# Fitting a nanobody to an ABM domain

How do you grip a surface where alanines lie beside acidic side chains? An alanine offers very little to hold, and a carboxylate is costly to cover unless something replaces the water around it. That was the problem posed by a largely helical site on our target, an ABM domain-containing protein from Catenulispora.

The target sequence was: MSILSHARFTASEGQTESFERIIAELAARAIAEPGTLMYRFFRGTPGTYAVIEQYADAEAAQAHQAANADLLAQIDGCTKEVSITLHGPVGPEIREWAQQAPNVTLFEEPI

The starting nanobody was: EVQLVESGGGVVQPGGSLRLSCVASRISTSKDSFAWYRQTPGNQRDWLATILPDGMKRYADSVKGRFTVSRDNAKNTVYLQMNSLRPEDTALYYCRDRQYMYWGQGTLVTVSS

Predicted starting complex, target first:
Amino acid sequence: MSILSHARFTASEGQTESFERIIAELAARAIAEPGTLMYRFFRGTPGTYAVIEQYADAEAAQAHQAANADLLAQIDGCTKEVSITLHGPVGPEIREWAQQAPNVTLFEEPI
Amino acid sequence: EVQLVESGGGVVQPGGSLRLSCVASRISTSKDSFAWYRQTPGNQRDWLATILPDGMKRYADSVKGRFTVSRDNAKNTVYLQMNSLRPEDTALYYCRDRQYMYWGQGTLVTVSS
Repeated sequence: MSILSHARFTASEGQTESFERIIAELAARAIAEPGTLMYRFFRGTPGTYAVIEQYADAEAAQAHQAANADLLAQIDGCTKEVSITLHGPVGPEIREWAQQAPNVTLFEEPI
Repeated sequence: EVQLVESGGGVVQPGGSLRLSCVASRISTSKDSFAWYRQTPGNQRDWLATILPDGMKRYADSVKGRFTVSRDNAKNTVYLQMNSLRPEDTALYYCRDRQYMYWGQGTLVTVSS
């Protein structure tokens, strides 16, 4: 069953060019990952962004994070705020992470 | 509250070494990713190194081979071992966790002869 993620970012003051350059590289890498089914960024009001992500399963979601740890750390370095909504059966590792993270909301049970 | 406290900065000569520490409170170094960054005045924070929960490590090209990230989970501490230091490594060094998105206060490293 798929994992769906929606993340919203506010870039740090003066760092939107860096943020956009990094997410372009991340999106290009993500499209080549076998377990990453969708990875699309959208621009909001100035300095704000959203990404919609779909992974085949929890293992694929974890593999994406491991494979892109370098770019994710670079994004974190130019991000002021982030909020994340996760949907689907994320498994125990991601569930524990999400339950401890104040900026993450988790919806595991499909209707 | 979650806190990250960096230490170990100081003045060192070119070619020297320093080990920075990041002590985490209320988050586990075994269950979160931690990264080191540095910042010079008037510039953005540059990513240097990341250690993942499974122990995998990633490095920026600018420091690969000279810097090593590590951790001691029993002390809930992440380290940055910096070798072969150069004047351009002079900066304020920060750690940040990925899960909670907290910054430490930074520790200053000055490399000068």

All structures and binding changes here were computed, and none was measured in the lab. Residues were numbered sequentially along each chain, without an antibody numbering scheme. Each candidate carried two mutations made in the best binder so far, which I called the reference. At first, that was the starting nanobody.

## 1. Positions 52 and 100

The first candidate changed L to P at position 52, in CDR2, and Y to L at position 100, in CDR3, and it was predicted to bind worse. Binder L52 had rested on target A69. Binder Y100 had lain against target Q100 and P102, hydrogen bonding to the backbone of Q100. Leucine lacked tyrosine's ring and hydroxyl, and proline may have bent CDR2, but the candidate could not be placed reliably enough to check either idea.

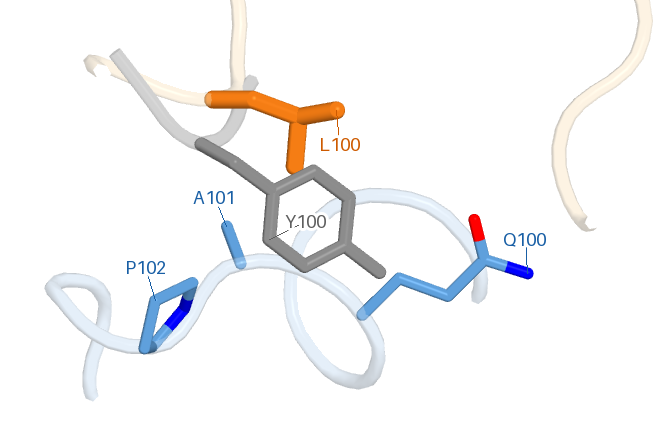
Y to L at position 100 near target Q100, A101 and P102, with the old side chain gray, the new one orange and target residues blue. In every panel, a dashed line is a polar contact in that particular model; the discussion ignores those that don't recur across predictions.

## 2. Positions 32 and 52

D to Y at position 32, in CDR1, with L to M at position 52 gave a predicted loss. Binder D32 had no steady partner, and methionine could in principle have covered target A69 as leucine did. The old contacts did not explain the result, and the new ones were uncertain.

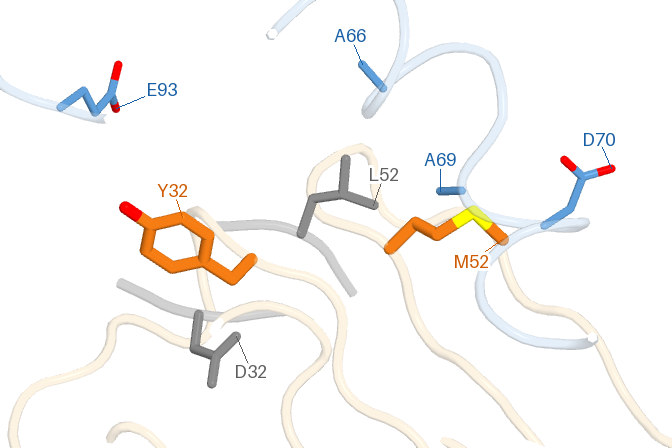
D to Y at position 32 and L to M at position 52, near target A66, A69, D70 and E93.

## 3. Positions 35 and 96

With A to V at position 35, in CDR1, and R to G at position 96, in CDR3, predicted binding was reduced. Binder A35 had only grazed target A73, while binder R96 had hydrogen bonded to the backbone of target D76. No dependable arrangement emerged. Glycine may have cost that bond and loosened the loop, or valine may have crowded its neighbors.

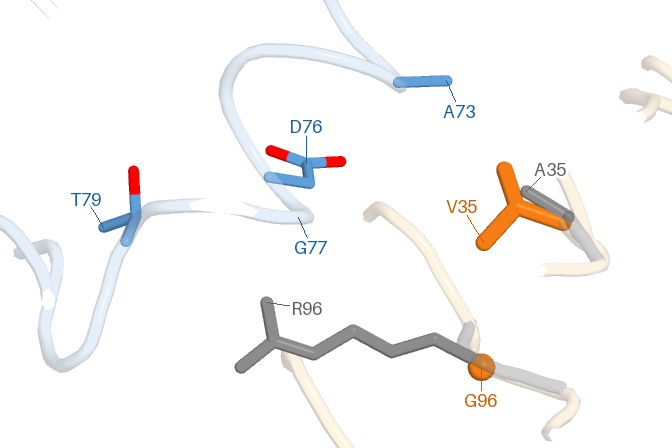
A to V at position 35 and R to G at position 96, overlaid near target A73, D76 and G77.

## 4. Positions 98 and 101

Within CDR3, R to V at position 98 and M to G at position 101 brought a predicted loss. Binder R98 had touched target L72 and formed a salt bridge with D76, while binder M101 had covered target D76 and V82. The new contacts were unresolved, but giving up a charge and a hydrophobic side chain around one aspartate was a plausible cause.

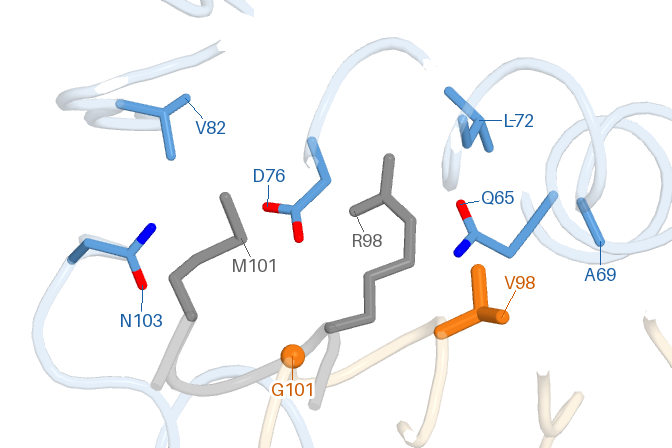
R to V at position 98 and M to G at position 101, near target L72, D76 and V82.

## 5. Positions 58 and 98

This candidate, R to K at position 58 in CDR2 and R to I at position 98, was predicted to bind worse. Binder R58 had hydrogen bonded to the backbone of target A66. Lysine kept the charge with less reach, and isoleucine could not pair with target D76. Either might have mattered, though the binder's placement was unclear.

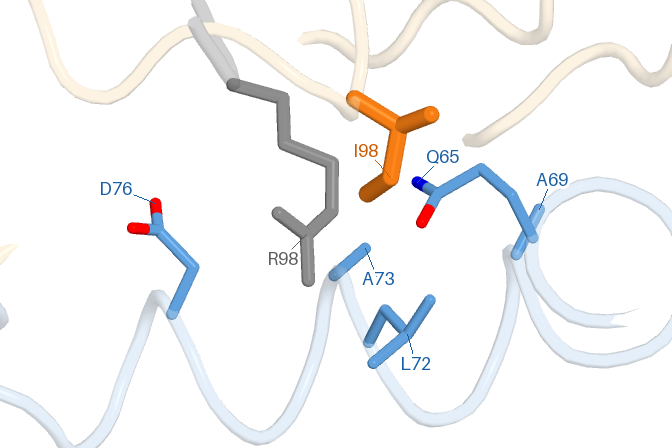
R to I at position 98, near target L72, A73 and D76.

## 6. Positions 98 and 99

R to I at position 98 returned with Q to N at position 99, and predicted binding was reduced. Binder Q99 had nestled against target W97, Q100 and A101, hydrogen bonding to the backbone of W97. The shorter asparagine may have missed those partners, but without a trustworthy structure I could not separate that from the lost charge at binder position 98.

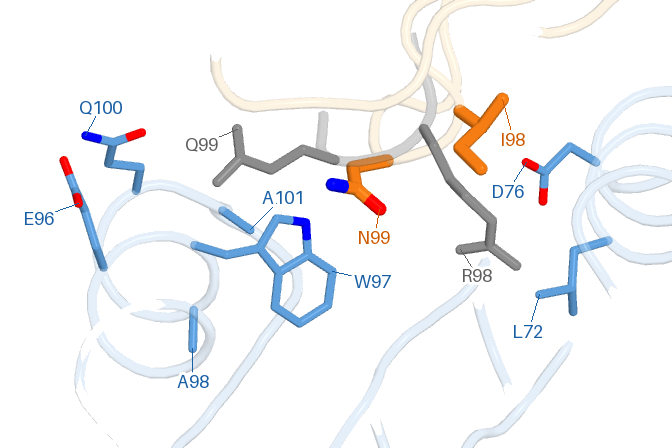
R to I at position 98 and Q to N at position 99, overlaid near target L72, D76, W97 and Q100.

## 7. Positions 52 and 100

Changing L to W at position 52 and Y to S at position 100 produced a predicted loss. A bulky ring replaced the leucine beside target A69, and a small side chain replaced the ring against target Q100 and P102. Crowding at one spot or lost packing at the other could have been responsible, although the modelled complex was too uncertain to say.

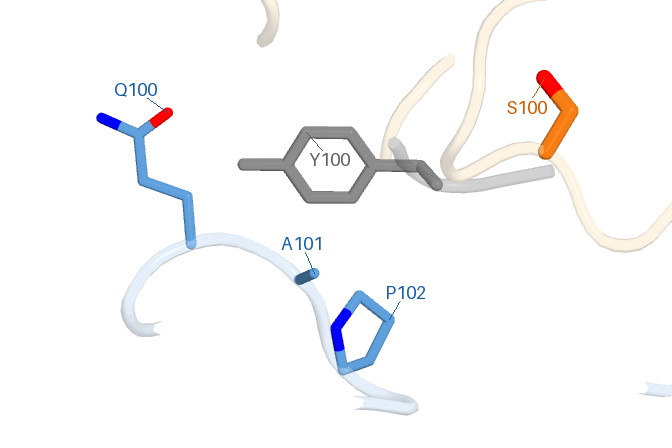
Y to S at position 100, overlaid near target Q100, A101 and P102.

## 8. Positions 99 and 100

Next came Q to Y at position 99 and Y to E at position 100, a pair predicted to bind worse. Both original residues had leaned on the target between W97 and P102, each with a hydrogen bond to its backbone. The candidate found no convincing position, perhaps because it disturbed those bonds and brought negative charge toward an acidic site.

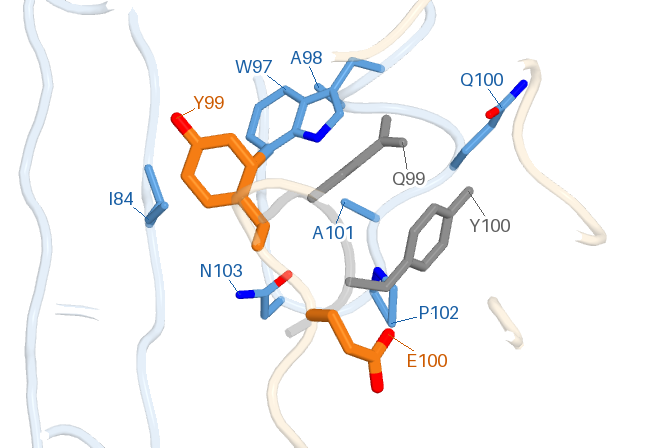
Q to Y at position 99 and Y to E at position 100, near target W97, Q100 and P102.

## 9. Positions 58 and 99

R to K at position 58 with Q to E at position 99 reduced predicted binding. The original residues had bonded to the target backbone at A66 and W97, respectively. Glutamate's charged side chain could not donate a hydrogen bond, and target E93 and E96 may have repelled it. With the new geometry unsettled, the lysine also remained a suspect.

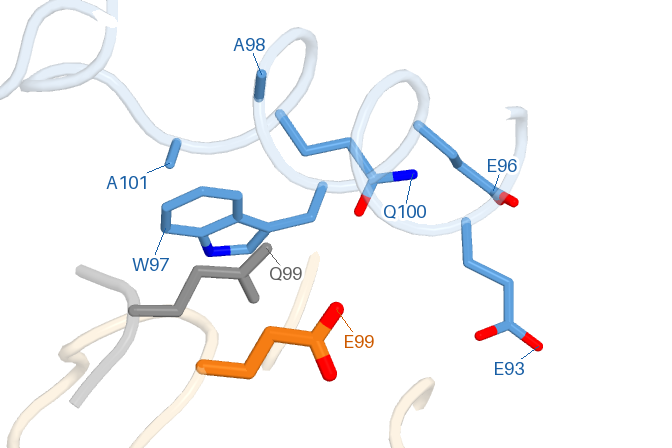
Q to E at position 99, near target E93, E96 and W97.

## 10. Positions 50 and 58

In CDR2, T to M at position 50 and R to S at position 58 led to a predicted loss. Binder T50 had just brushed target A69 and A73, so methionine may have been a poor fit. Serine was probably too short to reach target A66. No reliable placement was available to distinguish these explanations.

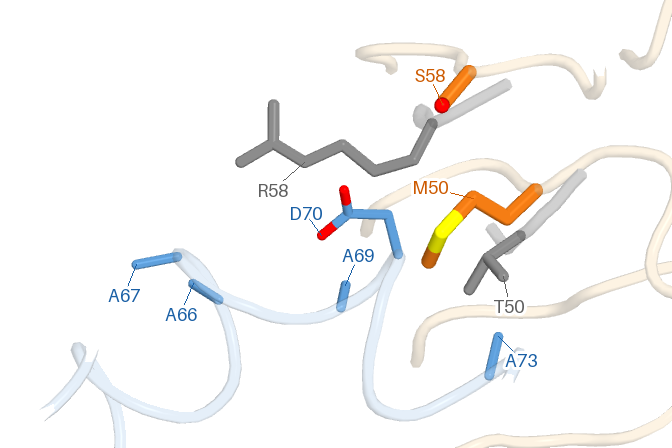
T to M at position 50 and R to S at position 58, near target A66, A69, D70 and A73.

## 11. Positions 31 and 96

After K to M at position 31, in CDR1, and R to T at position 96, the nanobody was predicted to bind worse. Binder K31 had formed a salt bridge with target E96, and binder R96 had reached the backbone of target D76. Removing two positive charges facing an acidic surface seemed a likely cause, though the new contacts were undetermined. The starting nanobody was still the reference.

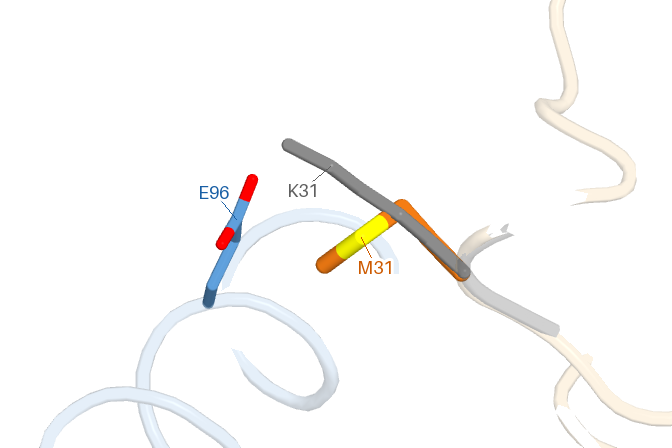
K to M at position 31, overlaid near target E96.

## 12. Positions 52 and 99

L to M at position 52 with Q to P at position 99 gave a large predicted gain, and this candidate became the reference. Binder M52 now reached target D70 as well as A69. Binder P99 lay against target D76 and used its own backbone to hydrogen bond with target W97.

The whole binder also shifted, and CDR3 traded partners. Its Y100 now sat among target F9, D76, V82 and I84, with a backbone hydrogen bond to D76, while its R98 moved onto target W97. Elsewhere, binder R58 gained a salt bridge with target D70, binder V2 a backbone hydrogen bond to target Q100, and binder Q44 a contact with target S12. In exchange, binder K31 lost its salt bridge to target E96, binder Q44 its hydrogen bond to target S18, and binder W47 its contact with target D70.

Proline's restricted backbone may have favored the new loop shape. Neither mutation was tested alone, however, so the credit belonged to the pair.

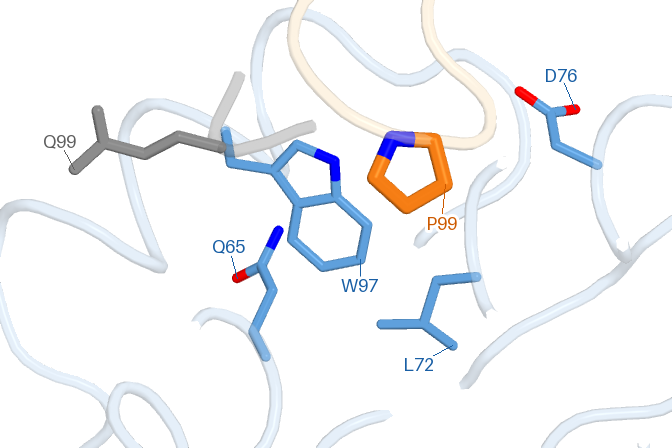
Q to P at position 99, overlaid near target L72, D76 and W97.

## 13. Positions 98 and 100

On this reference, R to V at position 98 and Y to W at position 100 caused a large predicted loss. Valine may have been too short to replace arginine against target W97, or tryptophan may have fitted poorly among target F9, V82 and I84. The candidate had no well-defined placement to settle the matter, and it was set aside.

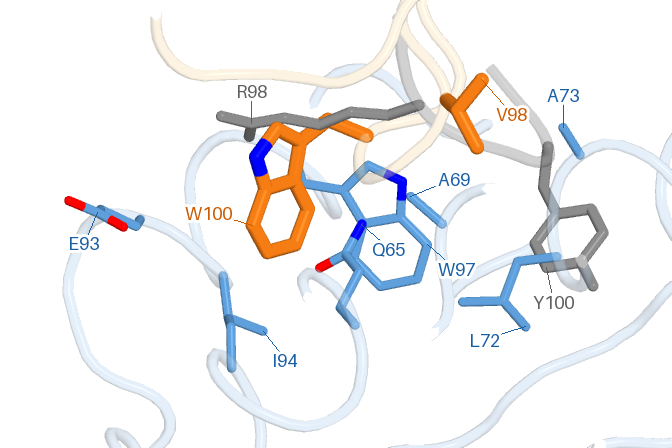
R to V at position 98 and Y to W at position 100, overlaid near target L72, E93 and W97.

## 14. Positions 32 and 100

With D to Y at position 32 and Y to W at position 100, predicted binding was improved, and both mutations joined the reference. Where binder D32 had lacked a steady partner, Y32 hydrogen bonded to target E93. Binder W100 kept tyrosine's contacts with target F9, D76, V82 and I84, including the backbone hydrogen bond. Its larger ring may have covered this mostly hydrophobic patch more fully, though either mutation could have supplied the gain.

Because tryptophan was accommodated here, the valine became the likelier culprit in candidate 13. Also, Y32 and M52 had appeared together in candidate 2, a predicted loss, so their value seemed to depend on the accompanying CDR3.

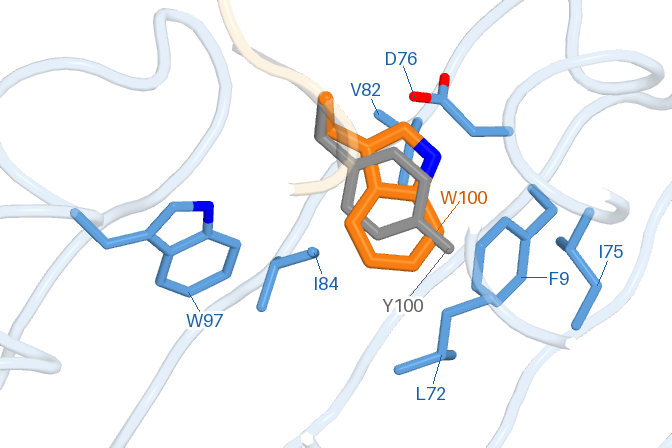
Y to W at position 100, near target F9, D76, V82 and I84.

## 15. Positions 32 and 58

The candidate with Y to I at position 32 and R to L at position 58 was predicted to bind far worse. Binder I32 lost the hydrogen bond to target E93 and found no lasting replacement. Binder L58 still touched target D70 but could not form the salt bridge. It also removed a positive charge close to target R29, yet any relief was apparently outweighed by the two lost polar interactions.

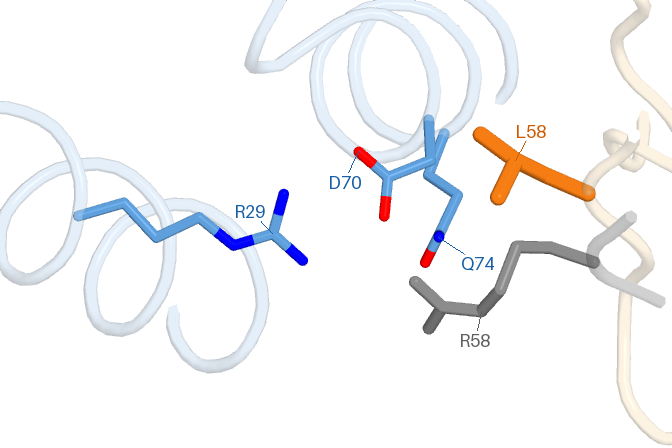
R to L at position 58, near target R29, D70 and Q74.

## 16. Positions 50 and 98

T to N at position 50 with R to M at position 98 sharply reduced predicted binding. In the reference, binder T50 had rested on target D70, and binder R98 on target W97. The new interface could not be defined with confidence. Methionine offered length without charge, so this result and candidate 13 hinted that a cation mattered near that tryptophan, although the asparagine could also have contributed.

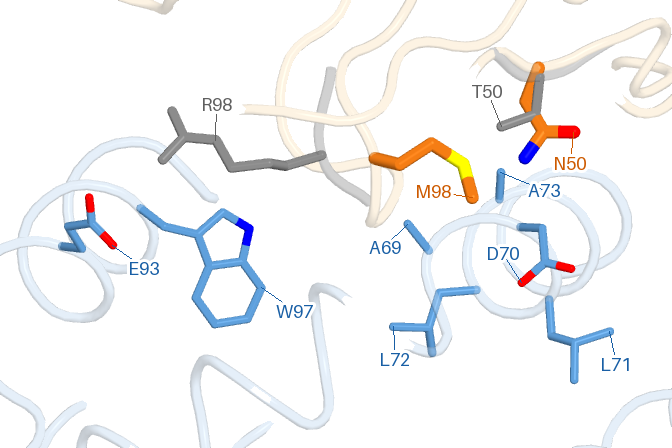
T to N at position 50 and R to M at position 98, overlaid near target D70, E93 and W97.

## What the target asked of a binder

Candidate 14 was the best overall, carrying Y32, M52, P99 and W100. It was predicted to bind far better than the start, with a confidently modelled interface.

Its sequence was: EVQLVESGGGVVQPGGSLRLSCVASRISTSKYSFAWYRQTPGNQRDWLATIMPDGMKRYADSVKGRFTVSRDNAKNTVYLQMNSLRPEDTALYYCRDRPWMYWGQGTLVTVSS

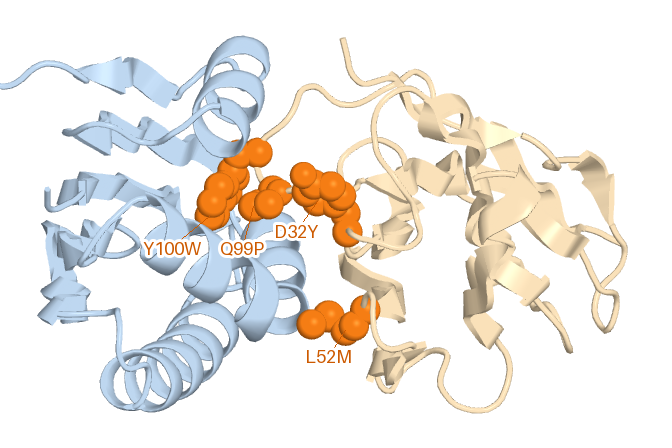
The whole final complex, with the target pale blue, the binder pale orange and the side chains that differ from the start as orange spheres.

The predictions favored a CDR3 that spanned target D76 and W97. It placed a large aromatic at position 100 against target F9, V82 and I84, with proline beside it at 99. Arginines at binder positions 96 and 98 paired with target D76 and lay on target W97, respectively. Binder M101 and Y102 extended the packing across target W97, Q100, A101 and P102.

Around that core, the predictions favored covering the alanines and giving the acids partners. The framework aromatics Y37 and W47 covered target A73, and a flexible methionine at binder position 52 lay over target A69 and D70. That aspartate also met a small threonine at binder position 50 and an arginine at 58, while a tyrosine at binder position 32 offered a hydrogen bond to target E93.

The clearest thing to avoid was replacing the binder's arginines at 58, 96 or 98, since every candidate that did so showed a predicted loss, even with lysine at 58. The same held for nonaromatic residues at binder position 100, though these were tried only in the starting nanobody. Because mutations always came in pairs, each preference remained an inference, but together the predictions favored aromatic bulk on the hydrophobic patch, with positive charges and hydrogen bond donors facing target D70, D76 and E93.